The target is a bacterial STAS-like domain-containing protein.

Target sequence: MTNMGEPFKINIFNVINSPFCIAPEDGHKIYELIVGALKEDKPVQLSFLNITMVITAFLNEAIGVLYKDFTPEMIDKIEYLDVSEDLRESFDASLDKVKSGAPIYYRHQQELDESTENILGE

Starting minibinder: SIEEMLDKLKAVAIEAKEEAEKKGLEEAIKAAEKGLKELENFRKDPTPKNKRAFLVANHKLKKVLRKHFKGTEIFRRFSKAFIKAANNT

Folding the sequences together gives this model.
Amino acid sequence: MTNMGEPFKINIFNVINSPFCIAPEDGHKIYELIVGALKEDKPVQLSFLNITMVITAFLNEAIGVLYKDFTPEMIDKIEYLDVSEDLRESFDASLDKVKSGAPIYYRHQQELDESTENILGE
Amino acid sequence: SIEEMLDKLKAVAIEAKEEAEKKGLEEAIKAAEKGLKELENFRKDPTPKNKRAFLVANHKLKKVLRKHFKGTEIFRRFSKAFIKAANNT
């Protein structure tokens, strides 16, 4: 298997056909593309070109859910490109909220699963 | 709470509309009226459709206020209140 150093760039506007990152189902579309790239060990770049609004509900579905199956180290390598000056404050607030909450939620789920697995493995 | 966030956003939007009225800024007046209307619709019936309409209308109001009130306390307060409400709805 060759070393995959080339980034996988996702142009969000082209995927959701909207300047508004609001709907969870649009967030899920982005999530699926990220999962595909992470499974191939490709660096991920998310371009916010032509995006004018991003809310936490969208980012929870696109990024937060990744913590279920991927390490924070893998997820924190995702690059966020082309965030406009007008979008910067709201984007930073939304992303910070997702990154602070999602790892804790999915770590608790993993700990419960491991406890059950140990019992059943006996 | 979300109700407190929406109350604060409504109050700032009303202040912004009043300031726009004092200056005869018809674009800002109409945008504020739409933002307040869609906030009320969402508050009464919080469907995904009404949530989107509320977010889009108040995003447009934010852009119009930036155009006419950039650097003022009223714009800063509106922007902060809207971002907080948007990220908690």
């Amino acid at each position: 298997m060759t070393n995959m150093g080339e980034p996988f760039k996702i142009n969000i506007f082209n995927v959701i056909n909207s300047p508004f990152c609001i709907a969870p189902e649009d967030g899920h579309k982005i999530y699926e593309l990220i999962v595909g790239a992470l499974k191939e060990d490709k660096p991920v770049q998310l371009s916010f070109l032509n995006i004018t609004m991003v809310i936490t509900a969208f980012l929870n579905e696109a990024i937060g859910v990744l913590y279920k199956d991927f390490t924070p180290e893998m997820i924190d390598k995702i690059e966020y490109l082309d965030v406009s000056e007008d979008l910067r404050e709201s984007f930073d607030a939304s992303l910070d909220k997702v990154k602070s909450g999602a790892p804790i939620y999915y770590r608790h789920q993993q700990e419960l699963d491991e406890s059950t697995e140990n019992i059943l493995g006996e | 709470s979300i109700e407190e966030m929406l109350d604060k956003l409504k109050a700032v939007a009303i202040e912004a509309k009043e300031e726009a009225e004092k200056k005869g800024l018809e674009e800002a007046i109409k945008a504020a009226e739409k933002g307040l209307k869609e906030l009320e619709n969402f508050r009464k019936d919080p469907t995904p459709k009404n949530k989107r309409a509320f977010l889009v209308a108040n995003h447009k109001l934010k852009k119009v206020l930036r155009k006419h009130f950039k650097g003022t306390e009223i714009f800063r307060r509106f922007s902060k209140a809207f971002i907080k409400a948007a990220n908690n709805t």

Every structure and outcome here is a computer prediction, and none was measured at the bench.

## Mutant 1

Predicted affinity with Lys22Arg, Val56Ile, Ala85Val and Thr89Val was essentially unaltered. On the binder's third helix, Ile56 rested against target Phe20 just as valine had. Positions 22 and 85 made no lasting contact, Val89 only grazed the target, and binder Asn87 lost its hydrogen bond to the backbone of target Thr56. The starting design remained the current lead.

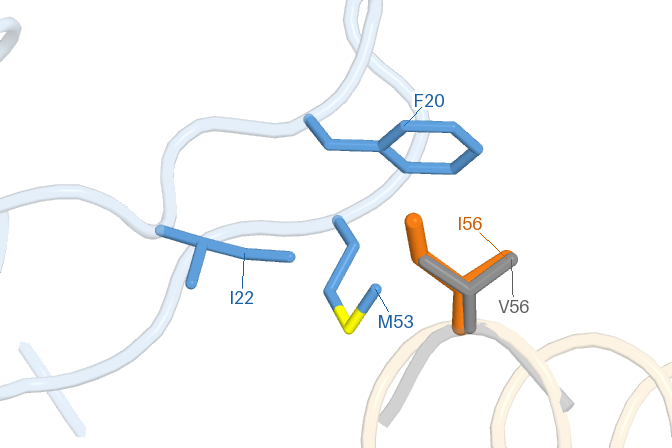
Val56Ile near target Phe20, Ile22 and Met53, with the old side chain gray, the new one orange and target residues blue. Throughout, dashed lines are the polar contacts of just the one model drawn; the text goes by what most predictions agree on, which may be fewer bonds.

## Mutant 2

The His59Leu, Lys63Ile and Arg66Lys mutant may well bind far less tightly than the current lead, and the prediction could not place it reliably. Binder His59 had leaned on target Thr52 and Met53, while Arg66 had formed a salt bridge with target Asp86. Lysine kept that charge, but with a shorter reach.

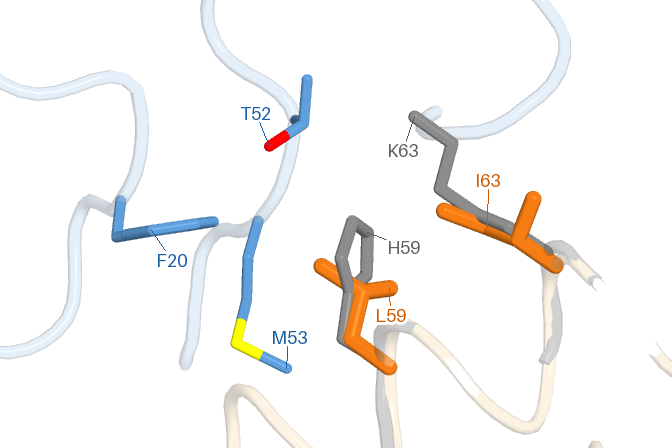
His59Leu and Lys63Ile beside target Phe20, Thr52 and Met53.

## Mutant 3

Modelling suggested that Arg52Met, Arg66Val and Ser79Thr left affinity far lower, with no dependable binding mode. Binder Arg52 had lain against target Phe20, and Ser79 had brushed target Glu89. Valine at 66 could not reproduce the salt bridge to target Asp86, one possible cause.

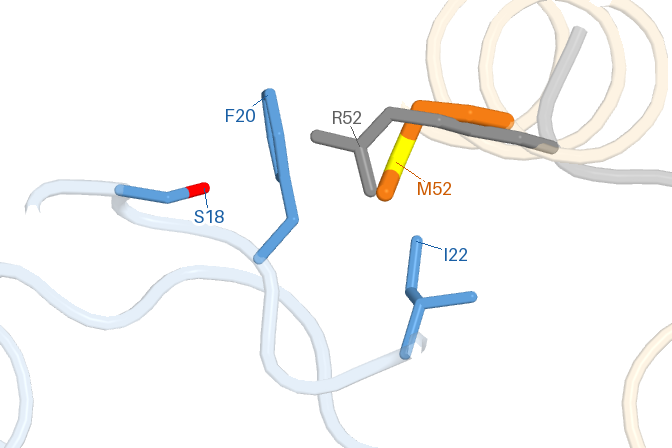
Arg52Met with target Ser18, Phe20 and Ile22.

## Mutant 4

With Lys51Leu, His59Asp and Asn88Met, the binder was expected to bind much more weakly, and its position became uncertain. The swaps put a negative charge where histidine had met target Met53 and removed the amide that hydrogen-bonded to target Lys97. Either could have been costly.

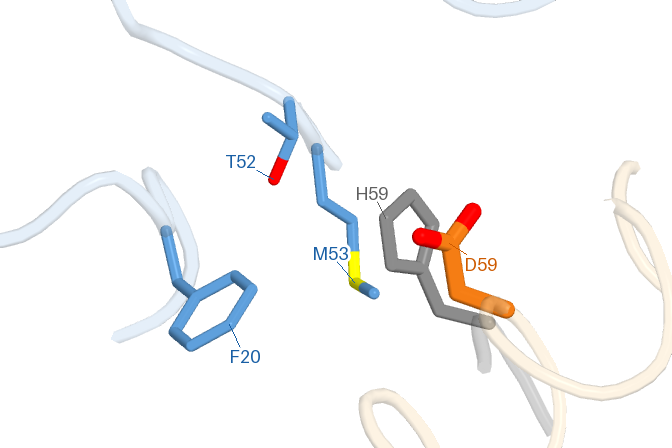
His59Asp near target Phe20, Thr52 and Met53.

## Mutant 5

Lys23Arg, His59Asn and Phe69Leu left predicted binding flat. Binder Asn59 kept the contact with target Met53 and traded packing against target Thr52 for a hydrogen bond to its backbone, apparently an even exchange. The other swaps lay outside the interface, and none was kept.

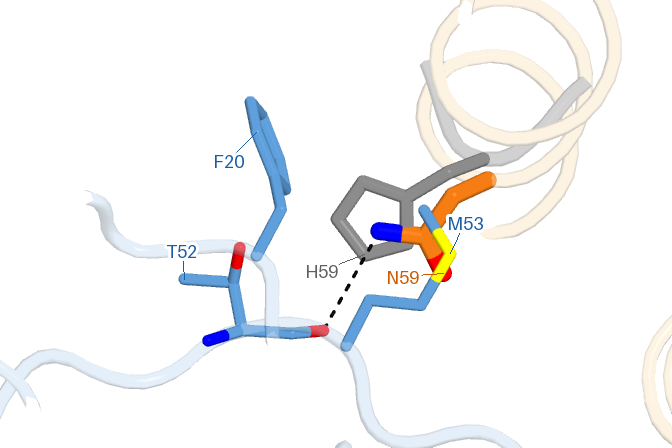
His59Asn alongside target Phe20, Thr52 and Met53.

## Mutant 6

Arg66Trp, Ala86Ile and Asn87His seemed to hurt predicted binding badly, leaving no trustworthy complex. Asn87, on the binder's fourth helix, had hydrogen-bonded to target Thr56 and Ser94 and, through its backbone, to Lys97. A histidine ring might not fit that network, though both other swaps also changed side-chain shape considerably.

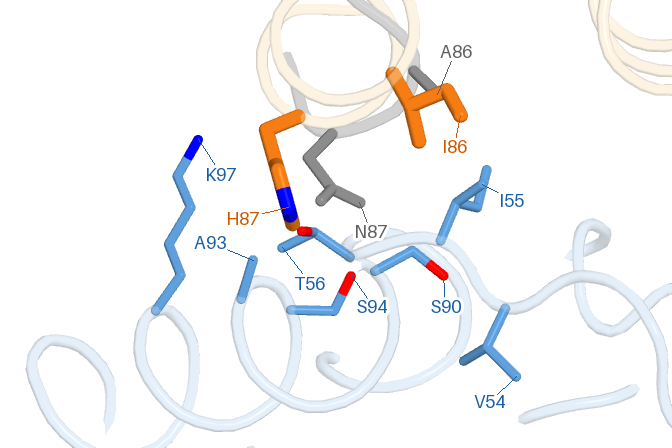
Asn87His and Ala86Ile overlaid on the earlier design's pose, near target Ile55, Thr56, Ser94 and Lys97.

## Mutant 7

Predicted affinity with His59Asn, Lys63Arg and Arg66Phe improved, making this the current lead. Binder Arg63 reached target Thr52 and took over the salt bridge to Asp86, while Phe66 lay across target Glu85 and Asp86. Asn59 again bonded to the target's Thr52 backbone.

Unchanged residues joined in: binder Lys62 hydrogen-bonded to the backbone of target Asp86, Lys70 paired with target Glu85, and Ser79 hydrogen-bonded to target Glu89. Since His59Asn had appeared in a neutral mutant, the gain plausibly came from this fuller coverage of the acidic patch.

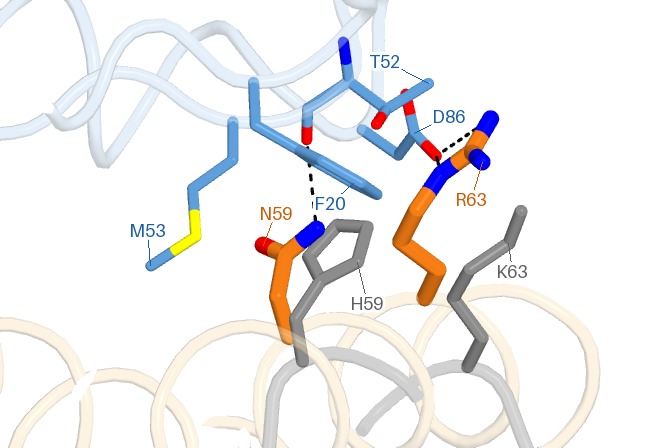
His59Asn and Lys63Arg with target Thr52, Met53 and Asp86.

## Mutant 8

The Lys51Gln, Val56Ile and Thr89Val mutant may well bind about as tightly as the current lead, which stayed in place. Binder Ile56 added target Ile22 to its Phe20 contact, but binder Arg52 let go of Ile22. Positions 51 and 89 had no lasting partners.

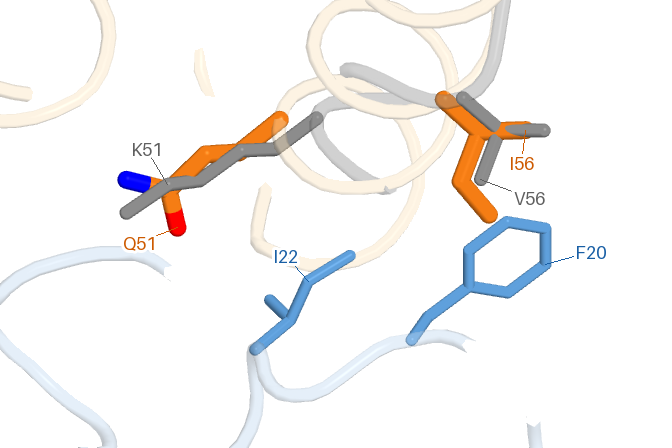
Val56Ile and Lys51Gln near target Phe20 and Ile22.

## Mutant 9

The model suggested that Ala11Glu, Val56Ile, Val64Ala and Lys84Asp raised affinity, and all were carried forward. Binder Ile56 again took over target Ile22 from Arg52, as in the neutral mutant 8. The other swaps made no lasting contact, so the contacts did not explain the gain.

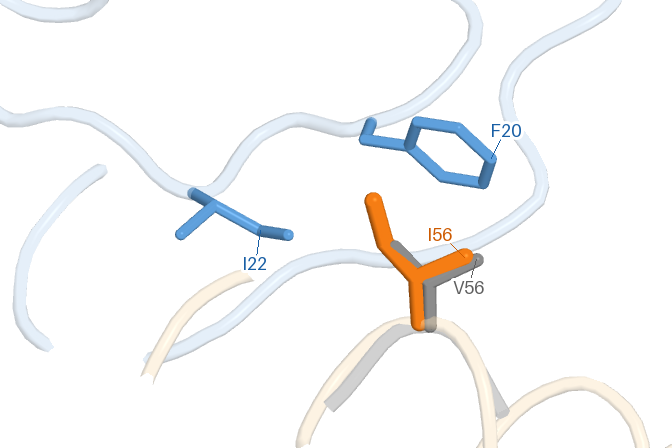
Val56Ile beside target Phe20 and Ile22.

## Mutant 10

With Arg52Lys, Phe66Ala, Ile83Val and Asn88Val, binding was expected to be far weaker, and no convincing arrangement emerged. Binder Phe66 had covered target Glu85 and Asp86, and Ile83 had sat against target Glu89 and Ser90. Shrinking both probably sacrificed useful packing.

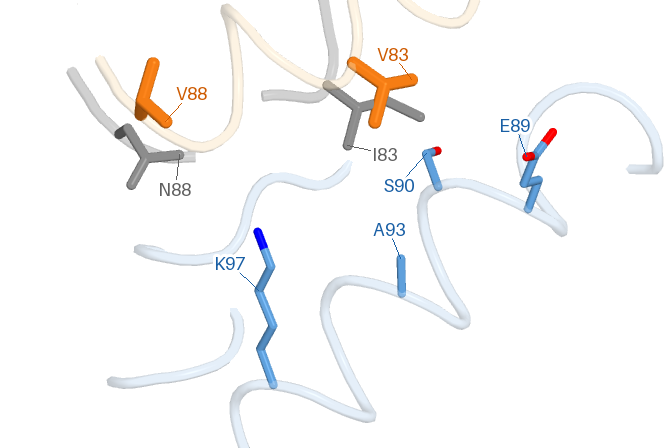
Ile83Val and Asn88Val with target Glu89, Ser90, Ala93 and Lys97.

## Mutant 11

Leu9Val, Lys37Val and Phe75Gln sent predicted binding up, and this became the current lead. These positions, on the binder's first, second and fourth helices, had no persistent target contact before or after. An effect on the binder's own fold is conceivable, but the interface offered no explanation.

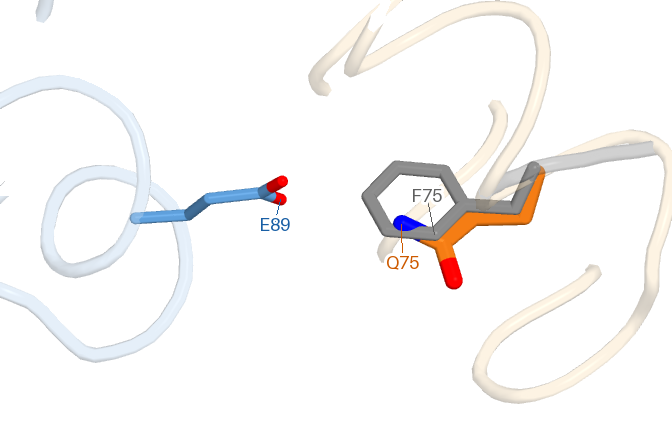
Phe75Gln, shown with target Glu89.

## Mutant 12

Ser79Asn, Ala86Val and Asn87Tyr seemed to do serious harm to predicted binding. Binder Tyr87 still touched target Thr56 but lost the whole hydrogen-bond network, and Asn79 lost the bond to target Glu89. New packing, of binder Val86 on target Ile55 and Arg63 on target Asp86, apparently could not compensate.

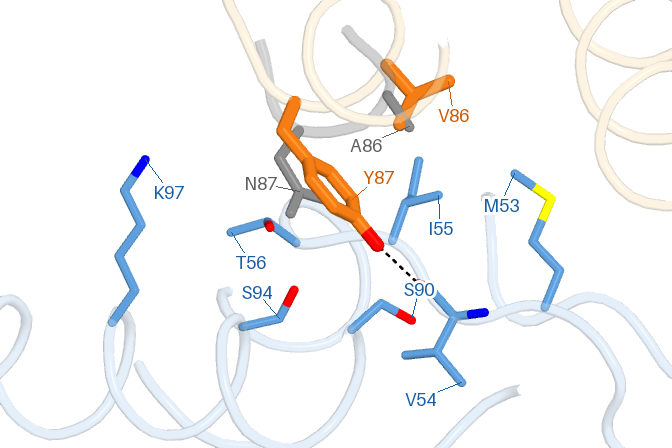
Asn87Tyr and Ala86Val near target Ile55, Thr56, Ser94 and Lys97.

## Mutant 13

Predicted affinity with Asn59Ile, Lys70His and Ile83Arg was severely compromised, and the binder had no reliable placement. Isoleucine could not supply Asn59's side-chain hydrogen bond, and mostly neutral histidine was a poor substitute for the loop lysine paired with target Glu85. Arginine brought length and charge to a hydrophobic position.

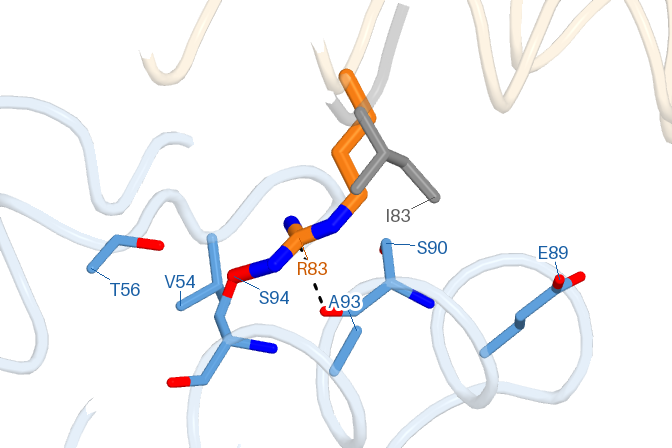
Ile83Arg among target Glu89, Ser90, Ala93 and Ser94.

## Mutant 14

The Leu55Gln, Ile56Tyr and Ile83Trp mutant may well bind much less tightly, with its docking left unresolved. Binder Leu55 had nestled against target Ile22 and Met53, a greasy site ill suited to glutamine. The large aromatic rings may also have crowded spaces that isoleucine had filled.

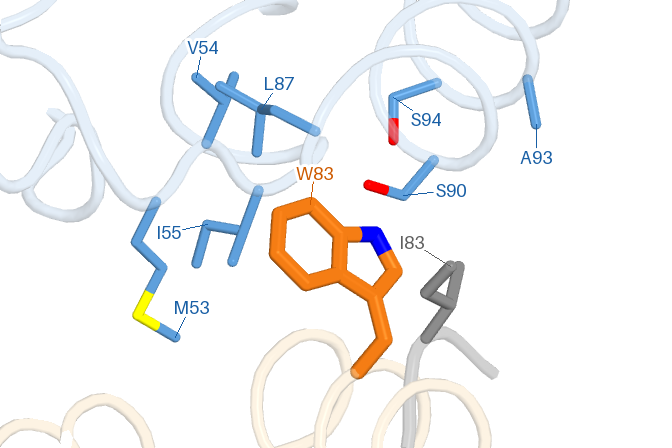
Ile83Trp near target Met53, Ile55, Ser90 and Ala93.

## Mutant 15

Modelling suggested that Leu55Ile, Asn59Asp and Phe82Tyr left affinity far lower, without a credible complex. All three binder positions had touched target Met53, so even modest changes may have added up. Aspartate also lacks the amide hydrogens that asparagine can donate to a backbone carbonyl.

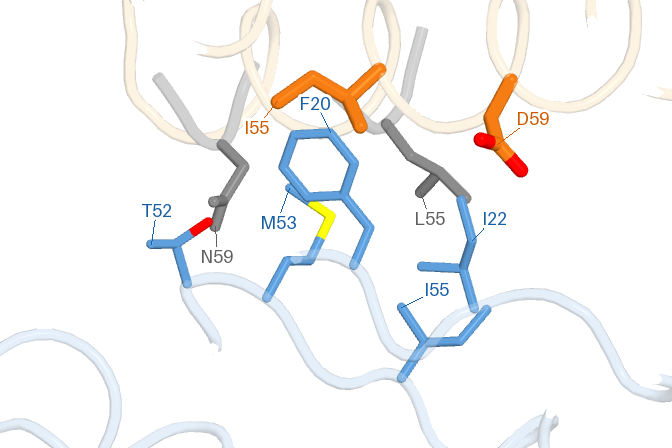
Leu55Ile and Asn59Asp around target Ile22, Thr52 and Met53.

## Mutant 16

With Phe66Leu, Ser79Asn and Ile83Val, the binder was expected to bind far less tightly. Leu66 kept only target Asp86, Val83 kept only target Ser90, and Asn79 let go of target Glu89. Binder Lys62 and Lys70 lost their bonds too, suggesting that the grip on the acidic patch had loosened as a whole.

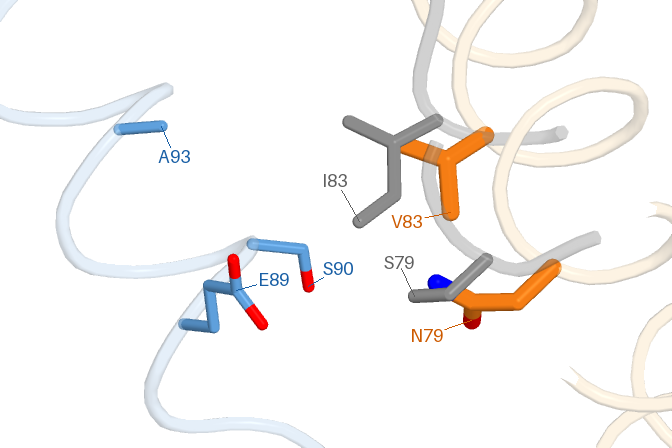
Ile83Val and Ser79Asn with target Glu89, Ser90 and Ala93.

## Mutant 17

Asn59Arg, Arg63Phe, Phe66Leu and Lys70Glu sent predicted binding sharply down, and the binder's position was in doubt. The swaps removed the positive partners of target Asp86 and Glu85. Binder Glu70 would instead present a like charge to Glu85, a likely source of repulsion.

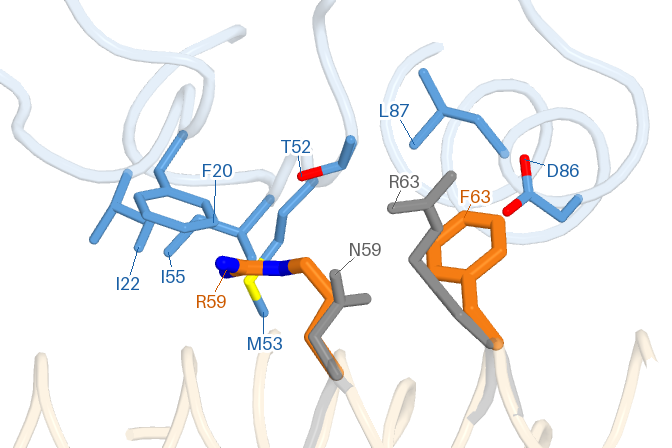
Asn59Arg and Arg63Phe overlaid on the earlier design's pose, near target Thr52, Met53 and Asp86.

## Mutant 18

Ala86Leu, Asn87Val and Asn88Val seemed to hurt predicted binding greatly. Binder Leu86 packed against target Met53 and Ile55, and Val87 against target Ala93 and Lys97. However, position 87 was left hydrogen-bonding only through its backbone, to target Thr56, and Val88 lost target Lys97. Binder Ile56 gained target Met53, while Phe82 lost it and Leu55 lost target Ile22. Hydrophobic bulk apparently could not replace the polar anchors.

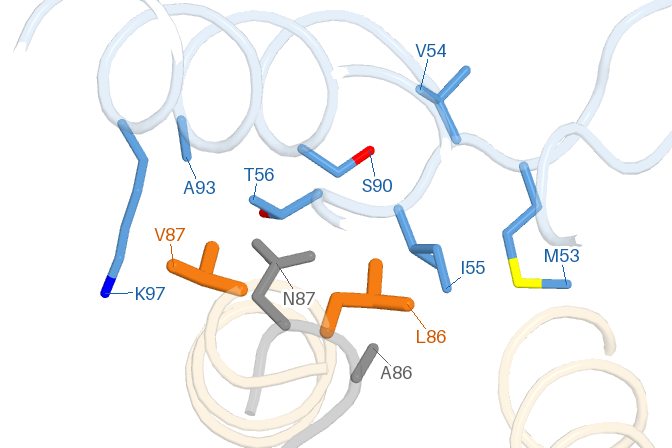
Asn87Val and Ala86Leu with target Met53, Ile55, Thr56, Ala93 and Lys97.

## Mutant 19

Predicted affinity with Ile56Met, Phe66Leu and Ser79Ala was heavily compromised. Binder Met56 still met target Phe20, but Leu66 again fell short of target Glu85, and Ala79 had no hydroxyl for target Glu89. As in mutant 16, these losses along the acidic patch were the likelier cause.

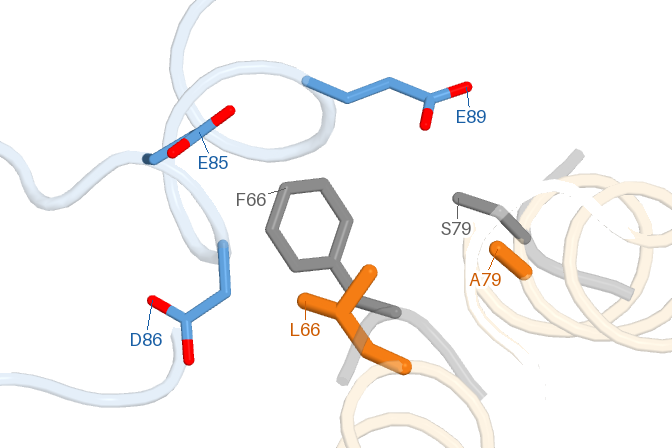
Phe66Leu and Ser79Ala beside target Glu85, Asp86 and Glu89.

## What this target wants

The best design was mutant 11, which combined its own swaps with those of mutants 7 and 9. It had a confidently modelled interface and was predicted to bind far better than the start.

Final sequence: SIEEMLDKVKEVAIEAKEEAEKKGLEEAIKAAEKGLVELENFRKDPTPKNKRAFLIANNKLKRALFKHFKGTEIQRRFSKAFIDAANNT

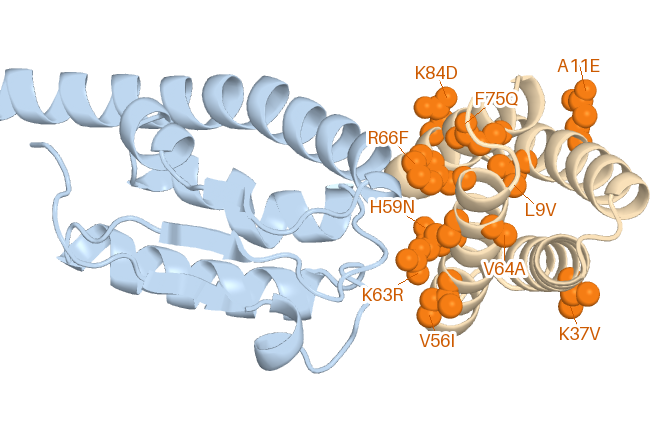
The final complex, with the target pale blue, the binder pale orange and side chains that differ from the start as orange spheres.

The predictions favor hydrophobic side chains against the target's Phe20, Ile22 and Met53 loops: binder Leu55, Phe82, and isoleucine or valine at 56. Beside them, binder position 59 suited asparagine or histidine.

Along the target's acidic Glu85, Asp86 and Glu89, they favor positive charges at binder positions 62, 63 and 70, a small hydroxyl at 79, and packing from Phe66 and Ile83. At the binder's tip, they favor Asn87 and Asn88 for hydrogen bonds to target Thr56, Ser94 and Lys97.

They disfavor aspartate or large aliphatic side chains at 59, a negative charge at 70, smaller hydrophobic residues in place of Phe66, resizing Ile83 and replacing either terminal asparagine. Because swaps always came in groups, these preferences are inferences about individual positions.